Engineer: The starting design is an antibody Fv with these chains: VH: QVQLVQSGAELKKPGSSVKVSCKASGYTSSVRVINWVKQAPGQGLEWIGRIFLRSGRTHYNQDFKDKATLTVDKSTNTAYMELSSLRSEDTAVYYCARQFLYSLFDWGQGTLVTVSS VL: DIQMTQSPSTLSASVGDRVTITCKASENIMIFLSWYQQKPGKAPKLLIYGAIFLQTGVPSRFSGSGSGTDFTLTISSLQPDDFATYYCGQMDNYLVTFGQGTKVEVK

Its target is an HTH cro/C1-type domain-containing protein from Bacillota, or possibly one domain of it: MSTVDKIKDLCISKDITPTELERILGFGKGVIRNWDKVSPTSDKLKRVADYFNVTTDYLLGRSDQSKIVYDEELTEDEKTAVKAFLDTFRKMKKSK

How does the Fv sit on it?

Analyst: It has no reliable placement, so no starting contact can be trusted. All structures and outcomes here are predictions, and none rests on a measurement. H: and L: mark the binder's heavy and light chains, and target residues have no prefix. Numbering runs sequentially along each chain rather than by an antibody scheme.

Engineer: Is predicted binding better after L:Y49→S, or not?

Analyst: Not. It's worse. This framework position beside CDR-L2 trades a broad aromatic ring for a small hydroxyl side chain. That may remove useful packing surface, but neither version has a dependable pose. The starting sequence remains the working design.

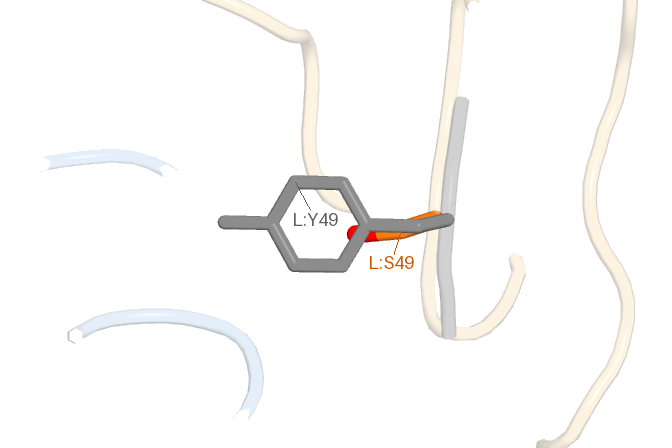
L:Y49→S, with the old binder laid onto the new pose, the old side chain gray and the new orange; target residues, blue elsewhere, are too distant to draw. Throughout, dashed lines are the polar contacts of just the one model drawn; only those that persist from model to model count as bonds in the text.

Engineer: What is the predicted binding consequence of L:G50→R with L:T56→L?

Analyst: Decline. CDR-L2 gains a long, positive side chain where it had none, and a small polar residue turns hydrophobic. The placement stays uncertain, and neither substitution can be blamed alone. Both are dropped.

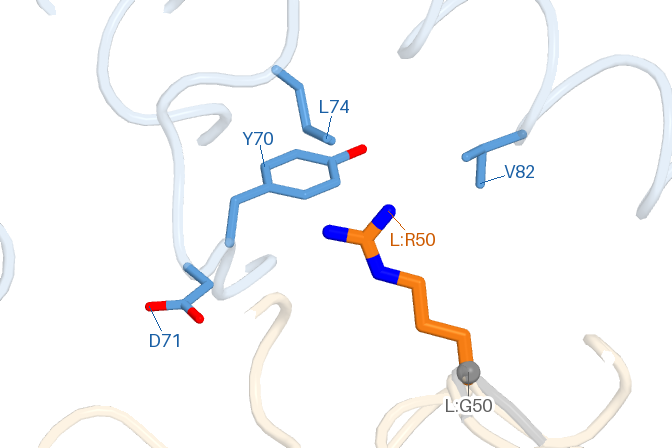
L:G50→R, with the old binder laid onto the new pose, near target Y70, D71, L74 and V82.

Engineer: True or false: L:I31→V would boost the computed affinity.

Analyst: False; computed affinity goes down. Valine keeps the branching at this CDR-L1 position but is one carbon smaller. It may fill a hydrophobic space less well, though there is no trustworthy pose to confirm that. Isoleucine stays.

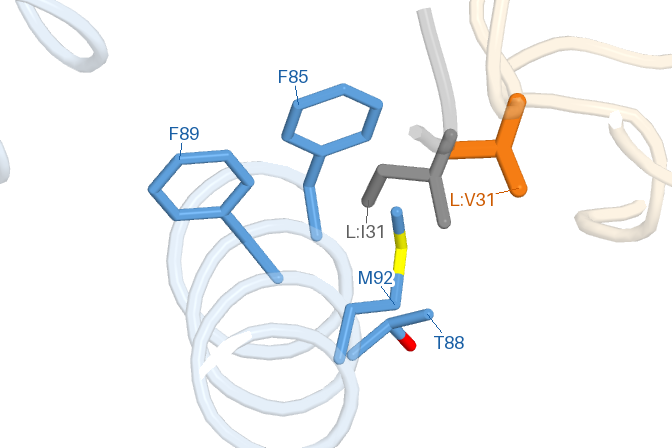
L:I31→V beside target F85, T88, F89 and M92.

Engineer: Is H:R57→K together with L:G50→H expected to increase affinity?

Analyst: No; a decrease is expected, and neither is kept. Lysine preserves the positive charge in CDR-H2, while histidine adds a ring to CDR-L2. Both designs that replace L:G50 fare worse, but each carries a second substitution and lacks a settled pose, so a need for glycine is unproven.

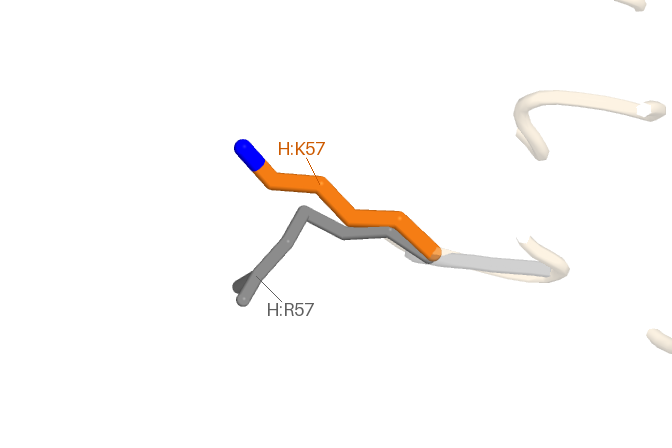
H:R57→K, with the old binder laid onto the new pose and no target residue near enough to draw.

Engineer: Would L:F32→Y with L:Y49→S make modelled binding worse or better?

Analyst: Worse. The CDR-L1 ring gains a hydroxyl while the framework ring disappears, and the docking remains unresolved. Since L:Y49→S is unfavorable by itself, this says little about tyrosine at L:32. The working design is unchanged.

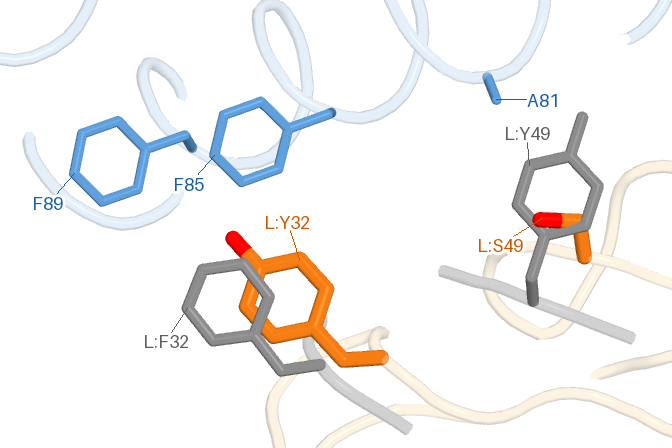
L:F32→Y and L:Y49→S with target A81, F85 and F89.

Engineer: Is binding predicted to be better after L:I31→Y, or not?

Analyst: Not. It comes out worse. A smaller aliphatic residue and a larger aromatic one now both fall short of isoleucine, which suggests that its size and shape suit this position. Without a reliable placement, contacts cannot explain the preference. L:I31 stays.

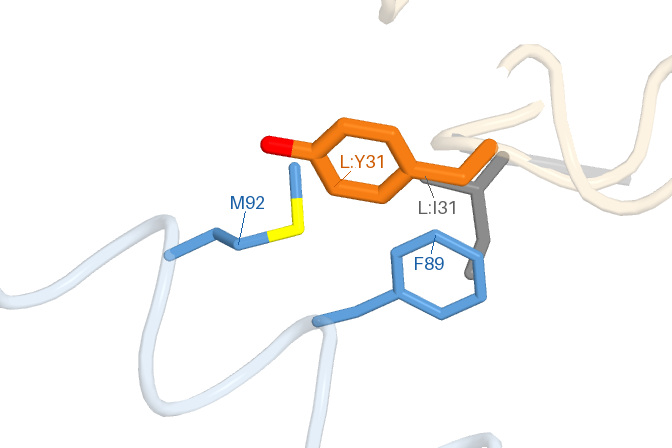
L:I31→Y, with the old binder laid onto the new pose, near target F89 and M92.

Engineer: Describe the computed effect of H:R57→Y on binding.

Analyst: Improvement. The Fv now takes a credible pose, with this CDR-H2 tyrosine lying against target R23. An aromatic ring offers arginine a flat surface, whereas another arginine would bring like charges together. Better packing and relief of repulsion are both plausible reasons. H:Y57 enters the working design.

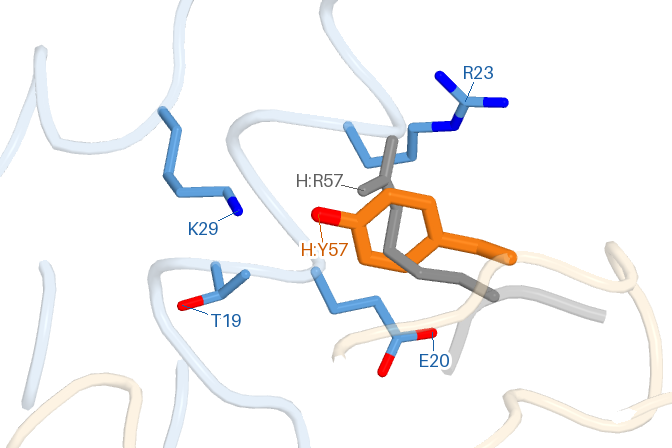
H:R57→Y among target T19, E20, R23 and K29.

Engineer: True or false: H:F52→W would raise the predicted affinity.

Analyst: False; it stays about level. Phenylalanine in CDR-H2 already rests against target E20, and tryptophan keeps that contact while adding a hydrogen bond to it. Nearby, H:H59 gains packing against target T19 as L:Y94 loses it. The extra bond may only repay the cost of taking polar groups out of water. H:F52 stays.

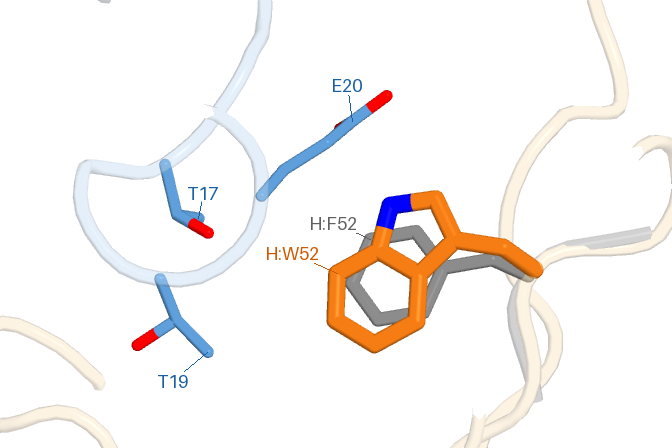
H:F52→W beside target T17, T19 and E20.

Engineer: Is L:N93→D expected to increase affinity for the target?

Analyst: Yes, an increase is expected. The CDR-L3 asparagine hydrogen-bonds to target R33. Aspartate, similar in size but negative, forms a salt bridge there instead. It also hydrogen-bonds to target T17 and T19, including the T19 backbone, and nestles against P18 and T19. This cluster of donors beside a positive charge appears well suited to a carboxylate. The substitution is carried forward.

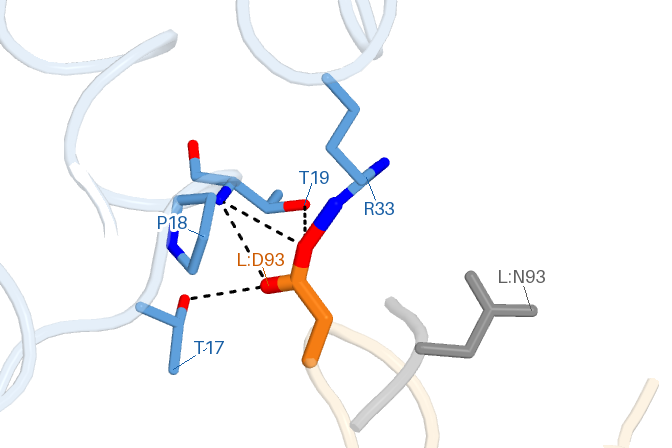
L:N93→D with target T17, P18, T19 and R33.

Engineer: Hypothetically, would H:Y102→L make the Fv worse at binding or better?

Analyst: Worse, by prediction. This CDR-H3 tyrosine packs against target I12, T17 and F85 and hydrogen-bonds to the I16 backbone. Leucine only grazes target D15, probably because it lacks the ring's reach and hydroxyl. Elsewhere, H:S29 meets target E73 and L:I31 meets M92, but H:F100 loses A81 and L:D93 loses its bond to T17. Tyrosine is retained.

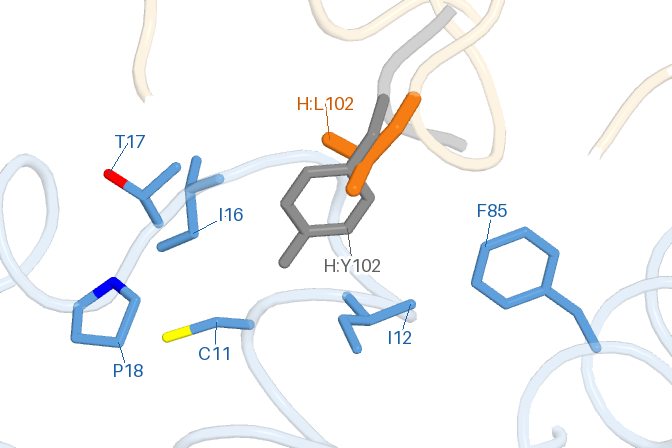
H:Y102→L among target C11, I12, I16, T17, P18 and F85.

Engineer: Is modelled binding better after H:L101→P, or not?

Analyst: Not. It's far worse. This CDR-H3 leucine covers target A81, V82 and F85, and its backbone hydrogen-bonds to D15. With proline, the Fv no longer has a dependable pose. Proline has no backbone NH, constrains the loop and reaches less far, any of which could matter. Leucine stays.

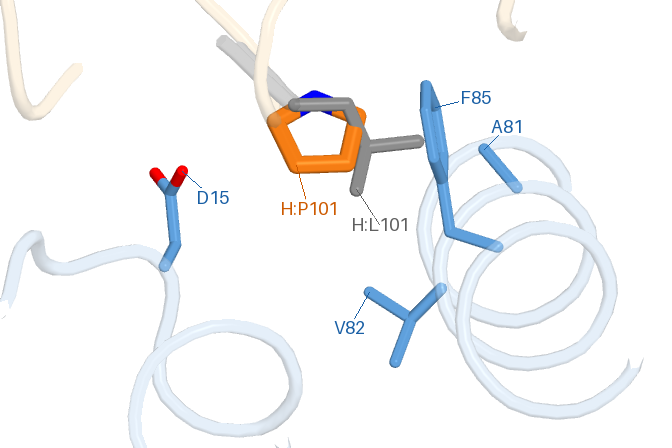
H:L101→P beside target D15, A81, V82 and F85.

Engineer: Give a verdict on the predicted binding consequence of H:S55→D.

Analyst: Improvement. The CDR-H2 serine makes no consistent contact, while aspartate forms a salt bridge with target R23, the arginine that H:Y57 lies against. The charge pair seems to outweigh losses in CDR-H1, where H:Y27, H:S29 and H:S30 give up contacts with target T75, E73 and L74, respectively. H:D55 joins the working design.

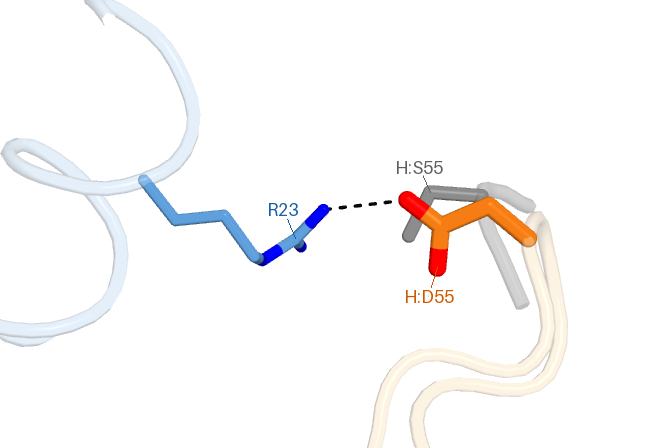
H:S55→D next to target R23.

Engineer: True or false: H:R32→Y would boost the modelled affinity.

Analyst: False; modelled affinity falls sharply. This CDR-H1 arginine forms salt bridges with target D15 and D71 and hydrogen-bonds to the K14 backbone. Tyrosine finds no lasting contact, and H:F100 loses its packing against target A81. This acidic patch appears to need a positive partner, so the same swap that helps beside target R23 hurts here. H:R32 stays.

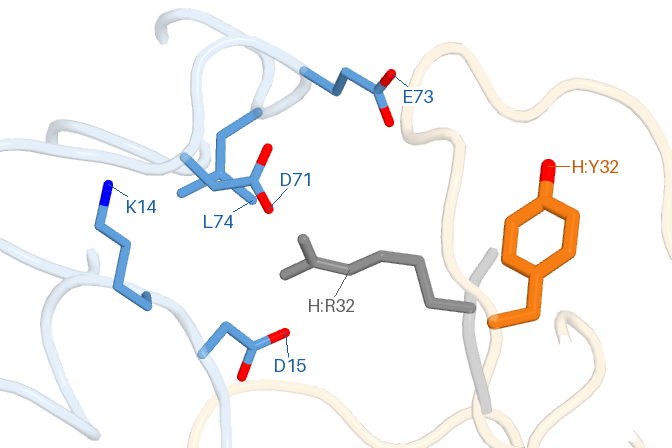
H:R32→Y with target K14, D15, D71, E73 and L74.

Engineer: Is H:L101→G expected to increase affinity?

Analyst: No; a large decrease is expected. Glycine removes the side chain that covers target A81, V82 and F85, and the placement becomes unreliable. Unlike proline, it keeps a backbone NH, so lost hydrophobic packing is the simplest reason that fits both, although each could also disturb the loop's shape. The working design keeps leucine.

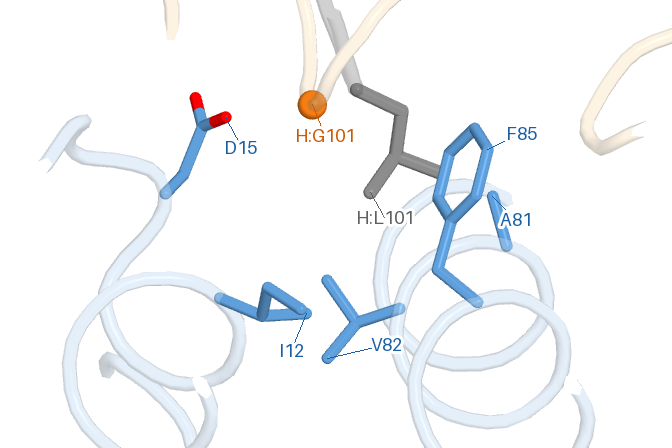
H:L101→G among target I12, D15, A81, V82 and F85.

Engineer: Would L:F53→W make predicted binding worse or better?

Analyst: Better. The CDR-L2 phenylalanine touches target A84, F85 and T88. Tryptophan packs against only A84, but hydrogen-bonds to its backbone and to T88. Elsewhere, L:I52 gains target T88, and H:Y27 gains T75 and a bond to the E73 backbone, while H:F100 loses A81 and L:Y94 loses K29. The benefit may come from the local bonds or from that wider adjustment. Tryptophan is carried forward.

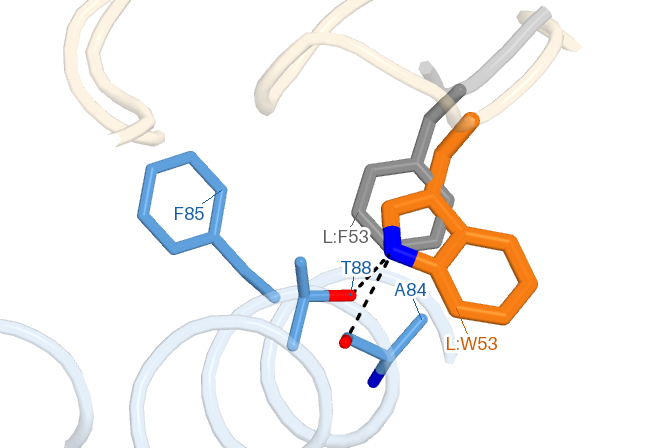
L:F53→W beside target A84, F85 and T88.

Engineer: Is computed binding better after H:S29→N with L:W53→I, or not?

Analyst: Better, yes. In CDR-H1, serine only brushes target E73, whereas asparagine packs against it. Isoleucine gives up tryptophan's hydrogen bonds but contacts both A84 and F85 on the target helix. L:Y49 also gains F85, while H:F100 loses L74. Those hydrogen bonds therefore seem dispensable in this combination, though neither substitution can take the credit alone. Both are kept.

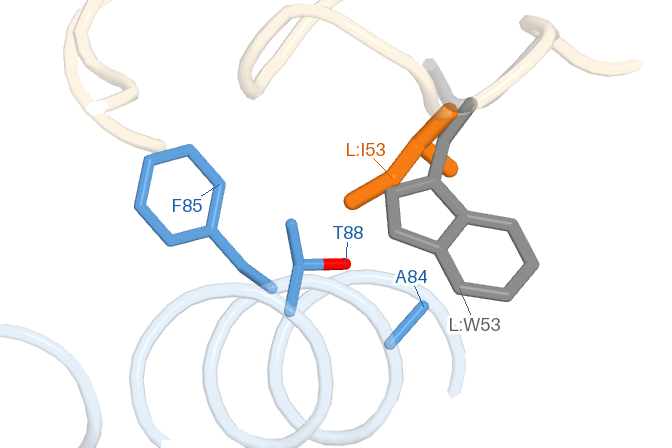
L:W53→I beside target A84, F85 and T88.

Engineer: Which design comes out best overall?

Analyst: The one carrying H:S29→N, H:S55→D, H:R57→Y, L:F53→I and L:N93→D. It is predicted to bind far better than the starting design, and its interface is modelled with confidence.

Its chains are: VH: QVQLVQSGAELKKPGSSVKVSCKASGYTNSVRVINWVKQAPGQGLEWIGRIFLRDGYTHYNQDFKDKATLTVDKSTNTAYMELSSLRSEDTAVYYCARQFLYSLFDWGQGTLVTVSS VL: DIQMTQSPSTLSASVGDRVTITCKASENIMIFLSWYQQKPGKAPKLLIYGAIILQTGVPSRFSGSGSGTDFTLTISSLQPDDFATYYCGQMDDYLVTFGQGTKVEVK

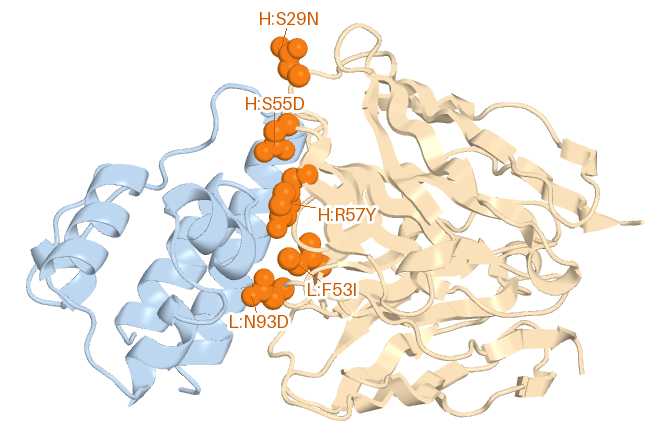
The whole final complex, with the target pale blue, the binder pale orange and side chains that differ from the start as orange spheres.

Engineer: What does this target want from a binder?

Analyst: The predictions favor a hydrophobic center surrounded by matched charges. CDR-H3 anchors the center, with leucine at H:101 against target A81, V82 and F85, tyrosine at H:102 reaching I12, F85 and the I16 backbone, and H:F100 alongside. L:I31, L:F32 and L:Y49 gather around target F85 too, with L:I31 extending to T88, F89 and M92. L:53 accommodates a hydrophobic side chain against target A84, and it need not be aromatic.

Around that center, they favor aspartate at H:55 and tyrosine at H:57 for target R23, and aspartate at L:93 for T17 and T19. Its salt bridge to R33 is absent from the final model, so the hydrogen bonds look like the steadier feature. The target's acidic residues pair with arginines: H:R32 with D15 and E20 in the final pose, and H:R98, which no design varies, with E78.

The predictions argue against proline or glycine at H:101, leucine at H:102, tyrosine at H:32, serine at L:49, and valine or tyrosine at L:31. They also caution against choosing a side chain just for an extra hydrogen bond, which brings no clear gain at H:52.